# Designing a minibinder for an LmbE family protein

The target is an LmbE family protein from the Parcubacteria group.

Target sequence: MSDLVLSRGRALVVVAHPDDETIWMGGTILANPQTKWTIFSLCRADDKDRAPKFRKVCKFLEVRAIITDLDDEEKLNLRESLPEIRQRIRKVVGSARFDYVFTHGYNGEYGHPRHRGVSRVVREMVRSGEIKTKQLLNFSYEFDERRNLCRPKKADIFLKLSLALFKKKQKVINEVYGFRKSTFEFKTLTKMEYFRTIKQRV

Starting binder sequence: SDDDDEEDRLERQMDALDDVEIAGGDQRVINAAYRLFRQYSQLRSAGAAMSAAERQRLEQLRRQLNAYFRQLGIEPLVDR

Computed backbone of the complex, before any changes:
């Protein structure tokens, strides 16, 4: 297990929802301004409240924002969603090459089907060469049923956030996205951001 | 490492469970398996810090989960 070290290279963050980029890895993005970040949210392009906030957050972070309209209203089941996820990712990434790709863990952190679907499709596309990257990293969290919150799951790479960095993460969630401090989105924020490196098998 | 290899196995087993659900398997059995899988994974994260009671619980969860995996045609978890 080692501290996370990022180059000046290109990084793609592929998440299901606006806020996921901040909840699971916001400190890592903030701590690595030397990296060229693109944040891609699969869902909520058609959400007139959340999509503008996502763009405001990405502007504040000085990162590129991409958002699409993948169904988040349970109209598509898991099977139906996988090709829709793949199509949107393929259109966005094209022939681009990345040094890092970050996405959801296989467990979806708390089991959310869109997190699980995005995780699976990204992993498959990296292994097939449809997404060209040097490294694929998954968020490493698990759901604590007693607290109804996610907690960091120990993995091979991590970043411990300073108090200042943690407070910036909290500010983005509370003040820019507008989640009150009593919400899951705020209470689940942690000072440790863990990542699991995904082996690229052929 | 051994923990990374186990995580890879858990990832494959989650994918297998998802595949059974996609194919229209028995949702009651699938839901029970998801719940046990989550409990198993959470307890396992304690690693070497596990108490004897926690190791006993982990083995109980493994056996219960493997019974569901057998019903669903999924490869069972191995002993440690």
């Amino acid at each position: 297990m080692s501290d996370l070290v990022l180059s000046r290279g290109r990084a793609l963050v592929v998440v299901a929802h606006p806020d996921d980029e901040t909840i699971w890895m916001g400190g890592t993005i903030l701590a690595n301004p030397q990296t060229k970040w693109t944040i891609f949210s699969l869902c909520r392009a058609d959400d007139k409240d959340r999509a503008p906030k996502f763009r405001k957050v990405c502007k504040f972070l000085e990162v590129r924002a991409i958002i699409t309209d993948l169904d988040d209203e349970e109209k598509l089941n898991l099977r139906e969603s996988l090709p829709e996820i793949r199509q949107r990712i393929r259109k966005v990434v094209g022939s681009a090459r990345f040094d890092y790709v970050f996405t959801h863990g296989y467990n979806g952190e708390y089991g959310h089907p869109r997190h699980r679907g995005v995780s699976r499709v990204v992993r498959e596309m990296v292994r097939s060469g449809e997404i060209k990257t040097k490294q694929l990293l998954n968020f490493s969290y698990e759901f604590d049923e007693r607290r109804n919150l996610c907690r960091p799951k120990k993995a091979d790479i991590f970043l411990k956030l300073s108090l200042a960095l943690f407070k910036k993460k909290q500010k983005v969630i509370n003040e820019v996205y507008g989640f009150r401090k009593s919400t899951f989105e705020f209470k689940t924020l942690t000072k440790m951001e863990y990542f699991r490196t995904i082996k690229q098998r052929v | 490492s051994d923990d990374d290899d186990e995580e890879d196995r858990l990832e494959r087993q989650m994918d297998a469970l998802d595949d059974v659900e996609i194919a229209g398997g028995d949702q009651r059995v699938i839901n029970a398996a998801y719940r046990l899988f989550r409990q198993y994974s959470q307890l396992r994260s304690a690693g070497a810090a596990m108490s004897a009671a926690e190791r006993q619980r982990l083995e109980q969860l493994r056996r219960q989960l493997n019974a569901y995996f057998r019903q669903l045609g999924i490869e069972p978890l191995v002993d440690r």

All structures and binding effects here are computed predictions, not laboratory measurements.

## The faces of helices 1 and 2

In binder helix 1, E11 rests against target Y106 and R123 and forms salt bridges with R123, R127 and R196. Should E11W bind worse than the baseline, which is currently the starting design?

Yes, it is predicted to bind far worse. No reliable bound arrangement emerges, probably because tryptophan brings bulk but no negative charge to a cluster of arginines.

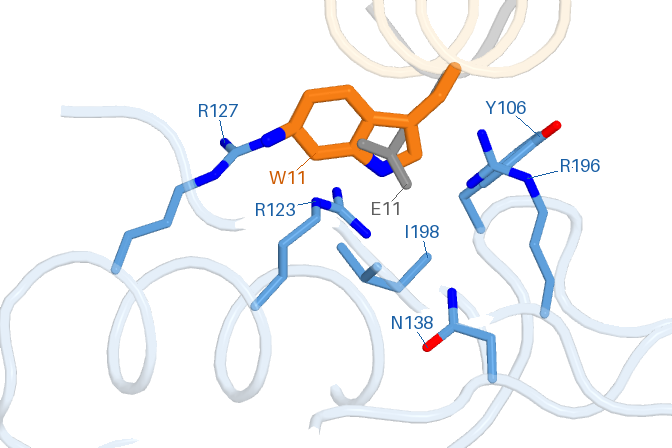
E11W near target Y106, R123, R127 and R196, with the old side chain gray, the new one orange and target residues blue. Only one of the repeated predictions is pictured each time, with dashes for its possible hydrogen bonds; a bond that most other predictions lack is treated as absent in the text.

Binder I30, in helix 2, has no lasting contact with the target. What does I30V do to binding?

It leaves predicted binding about the same. Valine makes no steady contact either, and a salt bridge between binder D5 and target K199 disappears at little apparent cost.

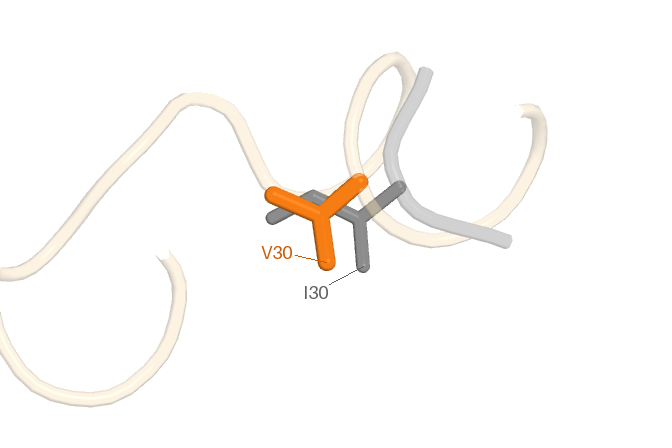
I30V, with no target residue near enough to draw.

Also in helix 2, binder Y34 lies against target R116 and hydrogen-bonds to it. Does Y34R damage the interface?

No, binding is predicted to benefit greatly, and Y34R joins the baseline. The new arginine sits near R116, a pairing of like charges that would normally be unfavorable. Binder E21 gains contact with target L78, which may reflect a better seating of helix 1, but the contacts do not explain so large a gain.

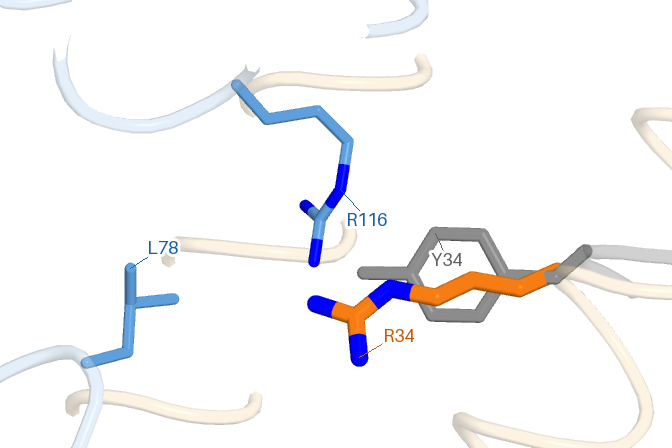
Y34R beside target L78 and R116.

## Along helix 1

Binder I22 nestles against target L78 and R79. In which direction, if any, does I22A move binding?

Downward: predicted binding deteriorates sharply. Alanine still touches R79 but no longer reaches L78, and binder E21 loses L78 too. The larger hydrophobic side chain is probably needed to cover this leucine.

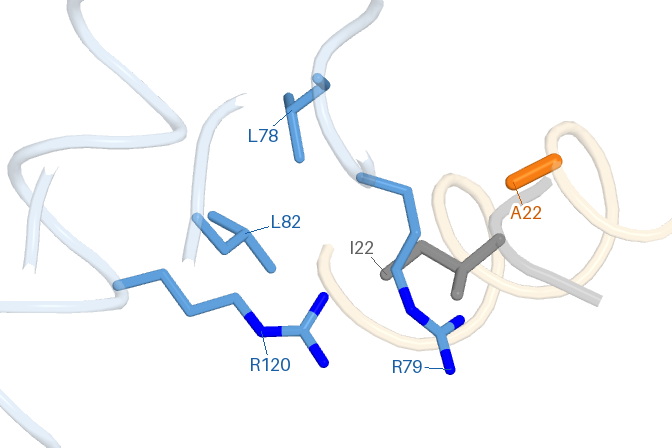
I22A with target L78, R79, L82 and R120.

Binder D19 forms a salt bridge with target R120, while binder R35, in helix 2, has no steady partner. What is the expected effect of D19E+R35E?

It is expected to diminish binding greatly, and the complex cannot be modelled with confidence. The longer acid may fit R120 poorly, or the charge reversal at position 35 may be unfavorable near target E145. The trial cannot separate these possibilities.

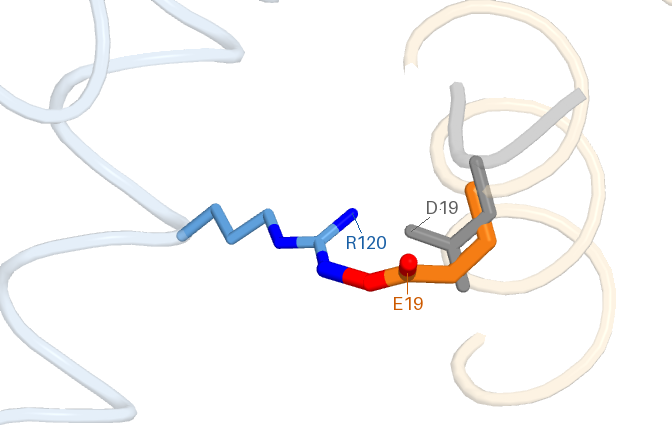
D19E, one mutation of the pair, beside target R120.

Binder E21 leans on target L78. After E21M, does the binder attach better than before?

No, it is predicted to attach much less well. Methionine still touches L78, so the contacts leave the loss unexplained. A negative charge may be useful this close to target R116.

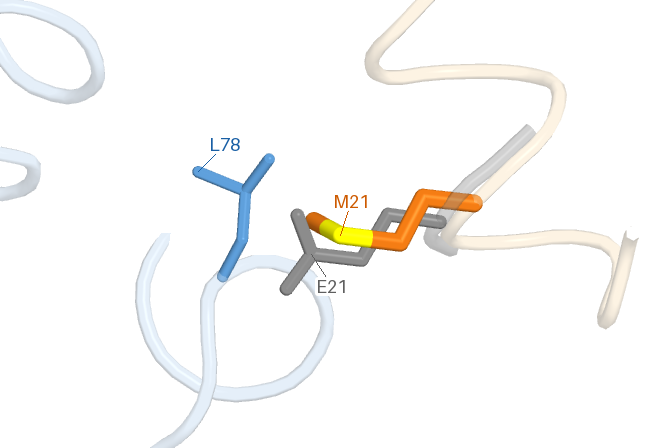
E21M next to target L78.

Near the start of helix 1, binder E7 hydrogen-bonds to target Y106, lies against Y106 and R196, and forms a salt bridge with K153. Should E7W bind worse than the baseline?

Yes, far worse, according to the prediction. Tryptophan touches K153 and R196 but makes neither polar interaction, and binder E11 loses its salt bridge to R123. New contacts from binder M14 and D15 apparently cannot replace these charge pairs.

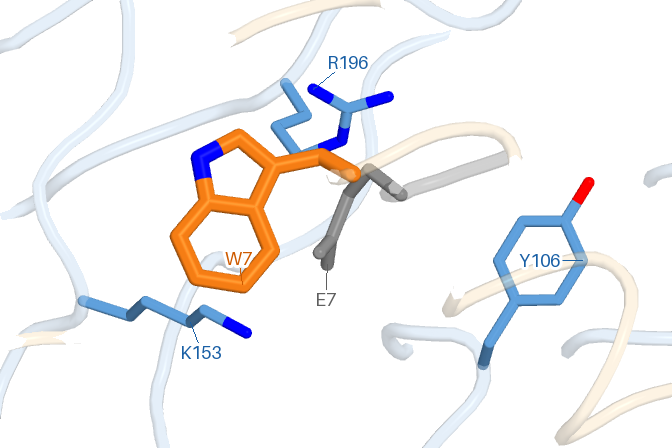
E7W among target Y106, K153 and R196.

Binder L10 sits against target Y106, close to where E7 links Y106 and K153. What does shortening both side chains with E7D+L10V do?

It severely impairs predicted binding. Aspartate pairs with R196 but misses Y106 and K153, valine leaves Y106, and binder E11 loses its bridges to R123 and R127. Position 7 may need glutamate's reach as well as its charge, although L10V could share the blame.

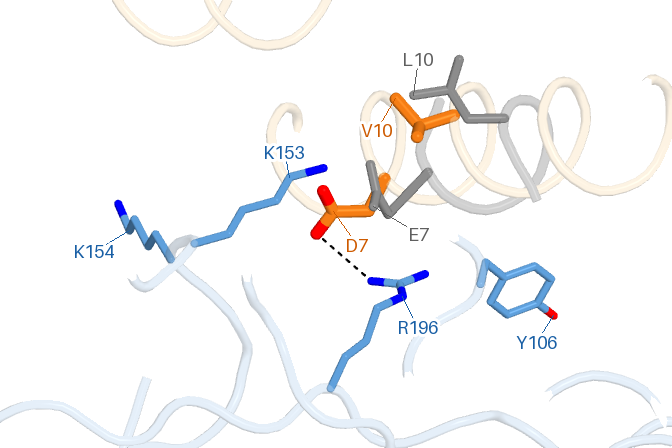
E7D+L10V near target Y106, K153, K154 and R196.

## The target's F143 strand and R116 helix

In helix 2, binder Q42 hydrogen-bonds to the backbone of target F143. Does Q42N harm the interface?

No, predicted binding improves, and Q42N is carried forward alongside Y34R. Asparagine keeps the same hydrogen bond, so no new interaction accounts for the gain. A shorter amide may simply have less flexibility to give up on binding.

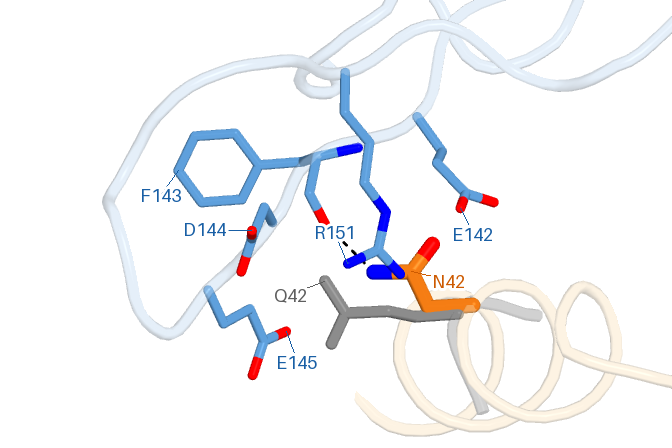
Q42N beside target E142, F143, D144, E145 and R151.

Back in helix 1, binder D18 touches target L78 and forms a salt bridge with R116. Which way, if at all, does binding move with D18S?

Downward, and steeply, in the prediction. No dependable placement of the binder is found. Serine probably offers too little here, having neither a charge for R116 nor much surface for L78.

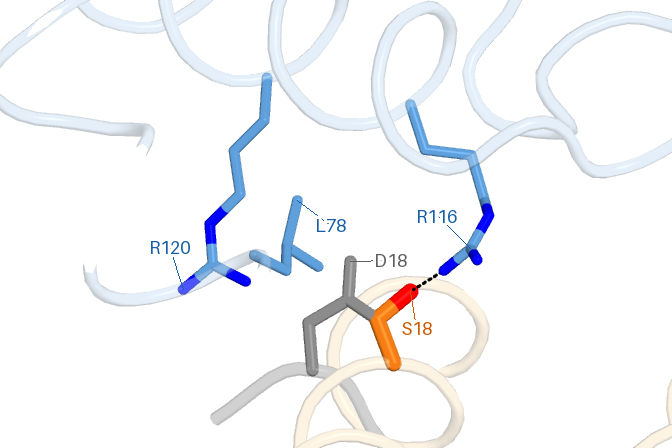
D18S with target L78, R116 and R120.

Binder D19 pairs with target R120, and binder F37, in helix 2, rests on target Y106. What effect is expected from D19Y+F37L?

Binding is expected to fall greatly, and the bound arrangement becomes uncertain. Tyrosine cannot form the salt bridge, and leucine removes an aromatic neighbor of Y106. Both replacements of D19 accompany large losses, which suggests that aspartate suits this spot, but neither is tested alone.

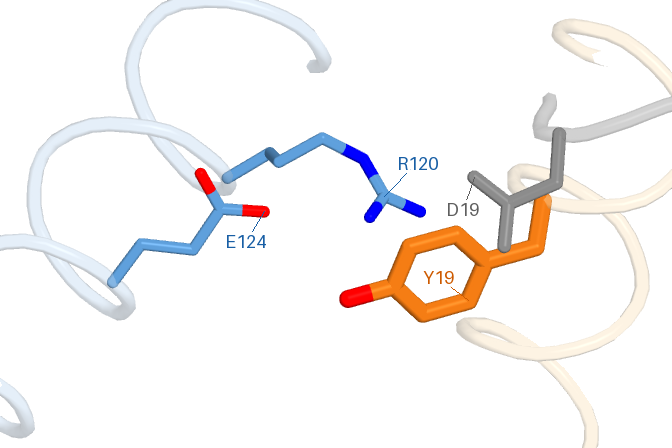
D19Y, one mutation of the pair, near target R120 and E124.

Binder E6 has no steady target contact, while D18 touches target L78 and pairs with R116. After E6L+D18F, does the binder attach better?

Yes, it is predicted to attach better, and both mutations enter the baseline. L6 stays clear of the target, whereas F18 spreads across L78, L82, R116, G117 and R120. Binder E21 takes over the salt bridge to R116, D15 gains one to R120, and I22 reaches L82, although L10 leaves Y106 and E11 lets go of R127.

The ring plausibly covers a nonpolar patch formed by leucines, glycine and the carbon chains of arginines, while neighboring acids handle the charges. Still, no trial isolates its contribution from that of E6L.

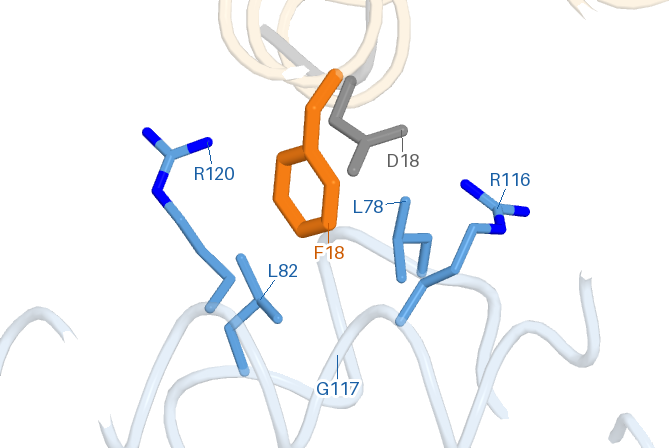
D18F, one mutation of the pair, with target L78, L82, R116, G117 and R120.

## Around Y106, the leucines and the binder's periphery

Binder M14 lies against target Y106, and binder L58, in helix 3, makes no lasting target contact. Should M14V+L58Y bind worse than the baseline?

No, predicted binding is about the same, and the pair is not kept. Valine still meets Y106, and Y58 finds no partner. Binder E7 slips off Y106 as D15 moves onto it, suggesting that this area tolerates some rearrangement.

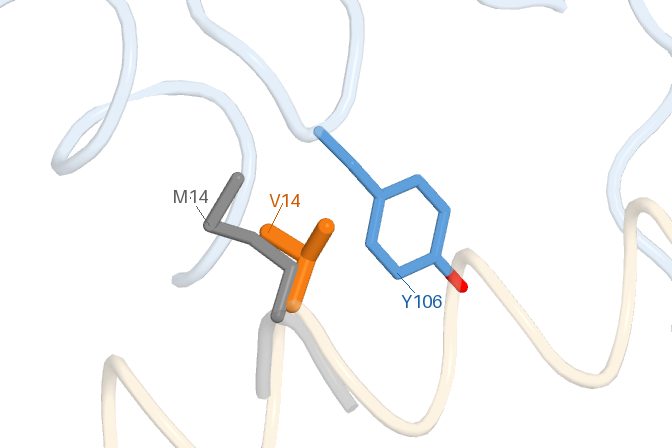
M14V, one mutation of the pair, beside target Y106.

Binder F18 covers the patch from target L78 and L82 to R120, while F37 now only grazes target Y106. What does F18T+F37I do to binding?

It greatly weakens predicted binding. Threonine touches only L78, and isoleucine has no steady contact. The salt bridges from binder D15 to R120 and from E21 to R116 vanish, as does I22's contact with L82. Like serine, threonine may be too small without a compensating charge, though F37I may also contribute.

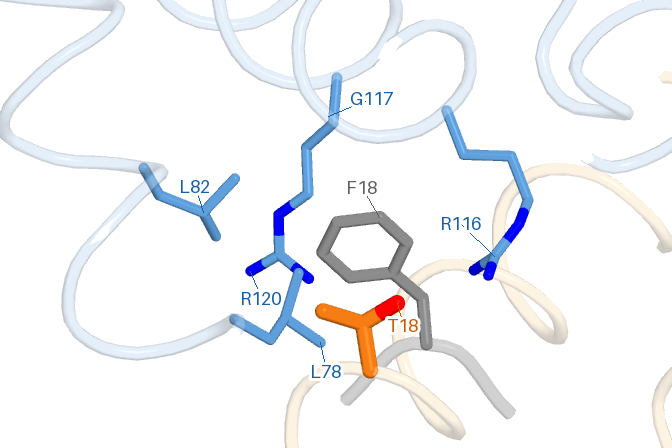
F18T, one mutation of the pair, facing target L78, L82, R116, G117 and R120.

Binder D5, early in helix 1, has no steady partner in the baseline. Does D5E damage the interface?

No, binding is predicted to hold roughly level, and the baseline stays. Glutamate keeps the charge and also makes no lasting contact. Binder E11 loses its salt bridge to target R196, with little apparent consequence.

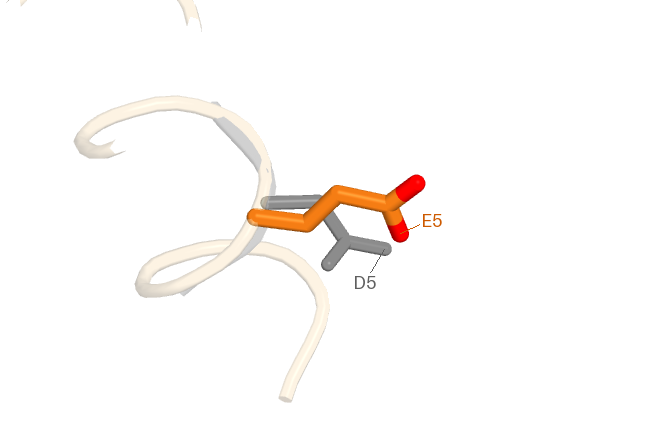
D5E, with no target residue within drawing distance.

Binder F18 occupies the leucine patch, while N42 touches target E142 and hydrogen-bonds to the F143 backbone. In which direction, if any, does F18D+N42Q shift binding?

Downward: predicted binding deteriorates when these starting residues return. D18 touches L78 and regains its bridge to R116 but leaves the rest of the patch, and Q42 only brushes the region around F143. This fits the earlier gains without showing how much each reversal costs.

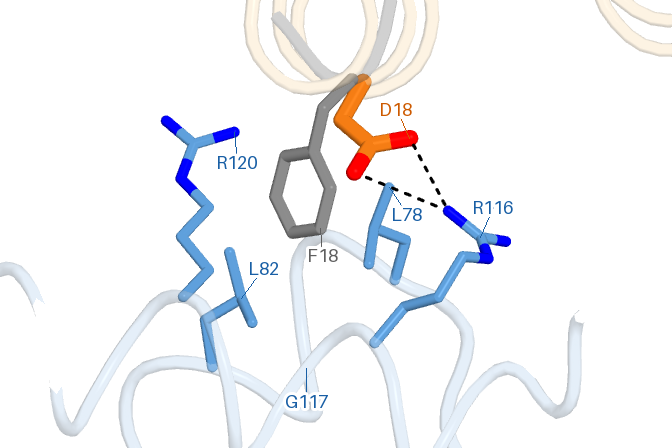
F18D, one mutation of the pair, with target L78, L82, R116, G117 and R120.

Binder L77 sits in a loop with no steady target contact. What is the expected effect of L77I?

It is expected to have essentially no effect and is not adopted. Isoleucine also stays off the target. Binder E7 loses its hydrogen bond to Y106 while D4 pairs with R196, again suggesting that this particular hydrogen bond is dispensable.

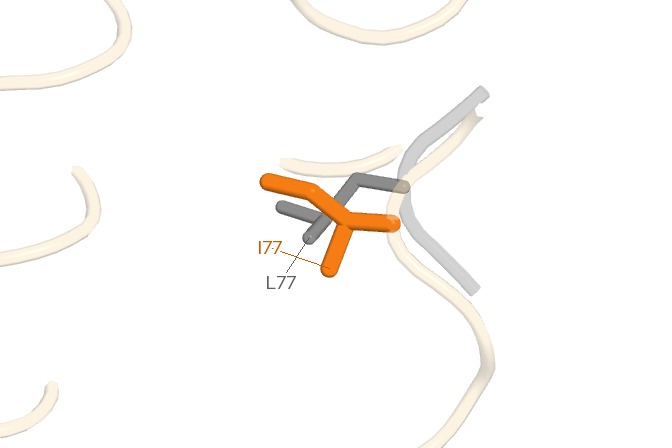
L77I, with no target residue close enough to show.

Binder E11 lies against target Y106 and R123 and forms salt bridges with R123 and R196. After E11K, does the binder attach better than before?

No, it is predicted to attach less well. Lysine keeps contact with Y106 but loses both bridges, and binder D8 also parts from R196, which pairs with E7 instead. Together with E11W, this suggests that the arginine cluster calls for a negative charge.

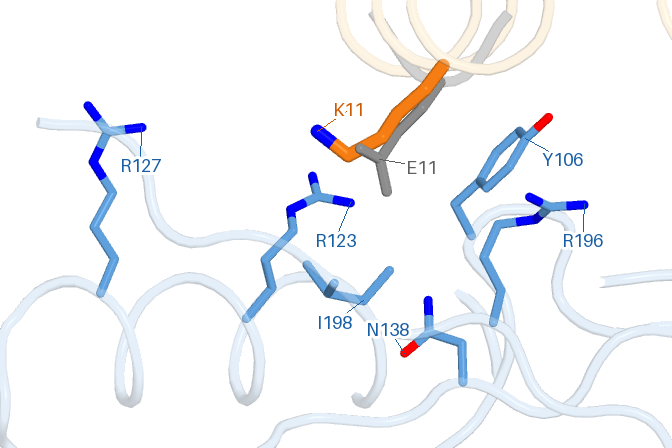
E11K among target Y106, R123, R127 and R196.

## What this target wants from a binder

The best design carries E6L+D18F+Y34R+Q42N. It is predicted to bind far better than the starting design, with a confidently modelled interface.

Final binder sequence: SDDDDLEDRLERQMDALFDVEIAGGDQRVINAARRLFRQYSNLRSAGAAMSAAERQRLEQLRRQLNAYFRQLGIEPLVDR

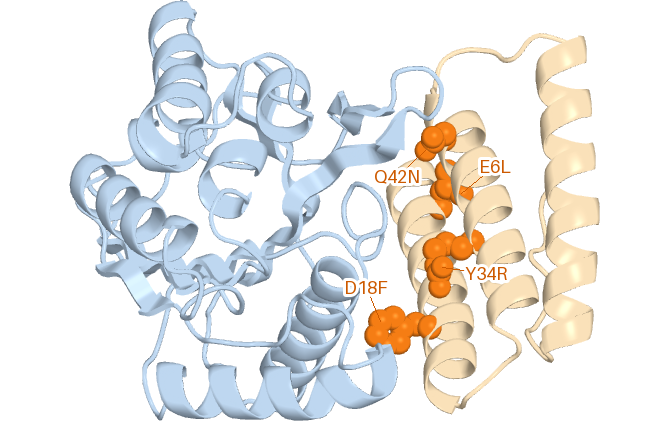
The final complex, with the target pale blue, the binder pale orange and side chains that differ from the start as orange spheres.

The predictions favor an acidic face on binder helix 1. Glutamates at positions 7 and 11 reach target K153, R123 and R196, supported by D8, D15 and D19. Glutamate is also preferred to methionine at position 21, where it ends up paired with target R116.

Beside these charges, the predictions favor substantial hydrophobic side chains over target L78 and L82: isoleucine at binder position 22 and probably phenylalanine at 18. On helix 2, they favor asparagine at 42, bonded to the target's F143 backbone, and arginine at 34, for reasons that remain unclear. Binder R35 and R38 pair with target E145, and S41 hydrogen-bonds to K153.

The changes to avoid, on these predictions, are removing the acids at binder positions 7, 11 or 21, shrinking I22, and placing a small neutral residue at 18. Replacing D19 or F37 looks risky, though that evidence comes only from paired mutations. The substitutions tried at positions 5, 14, 30, 58 and 77 make little predicted difference.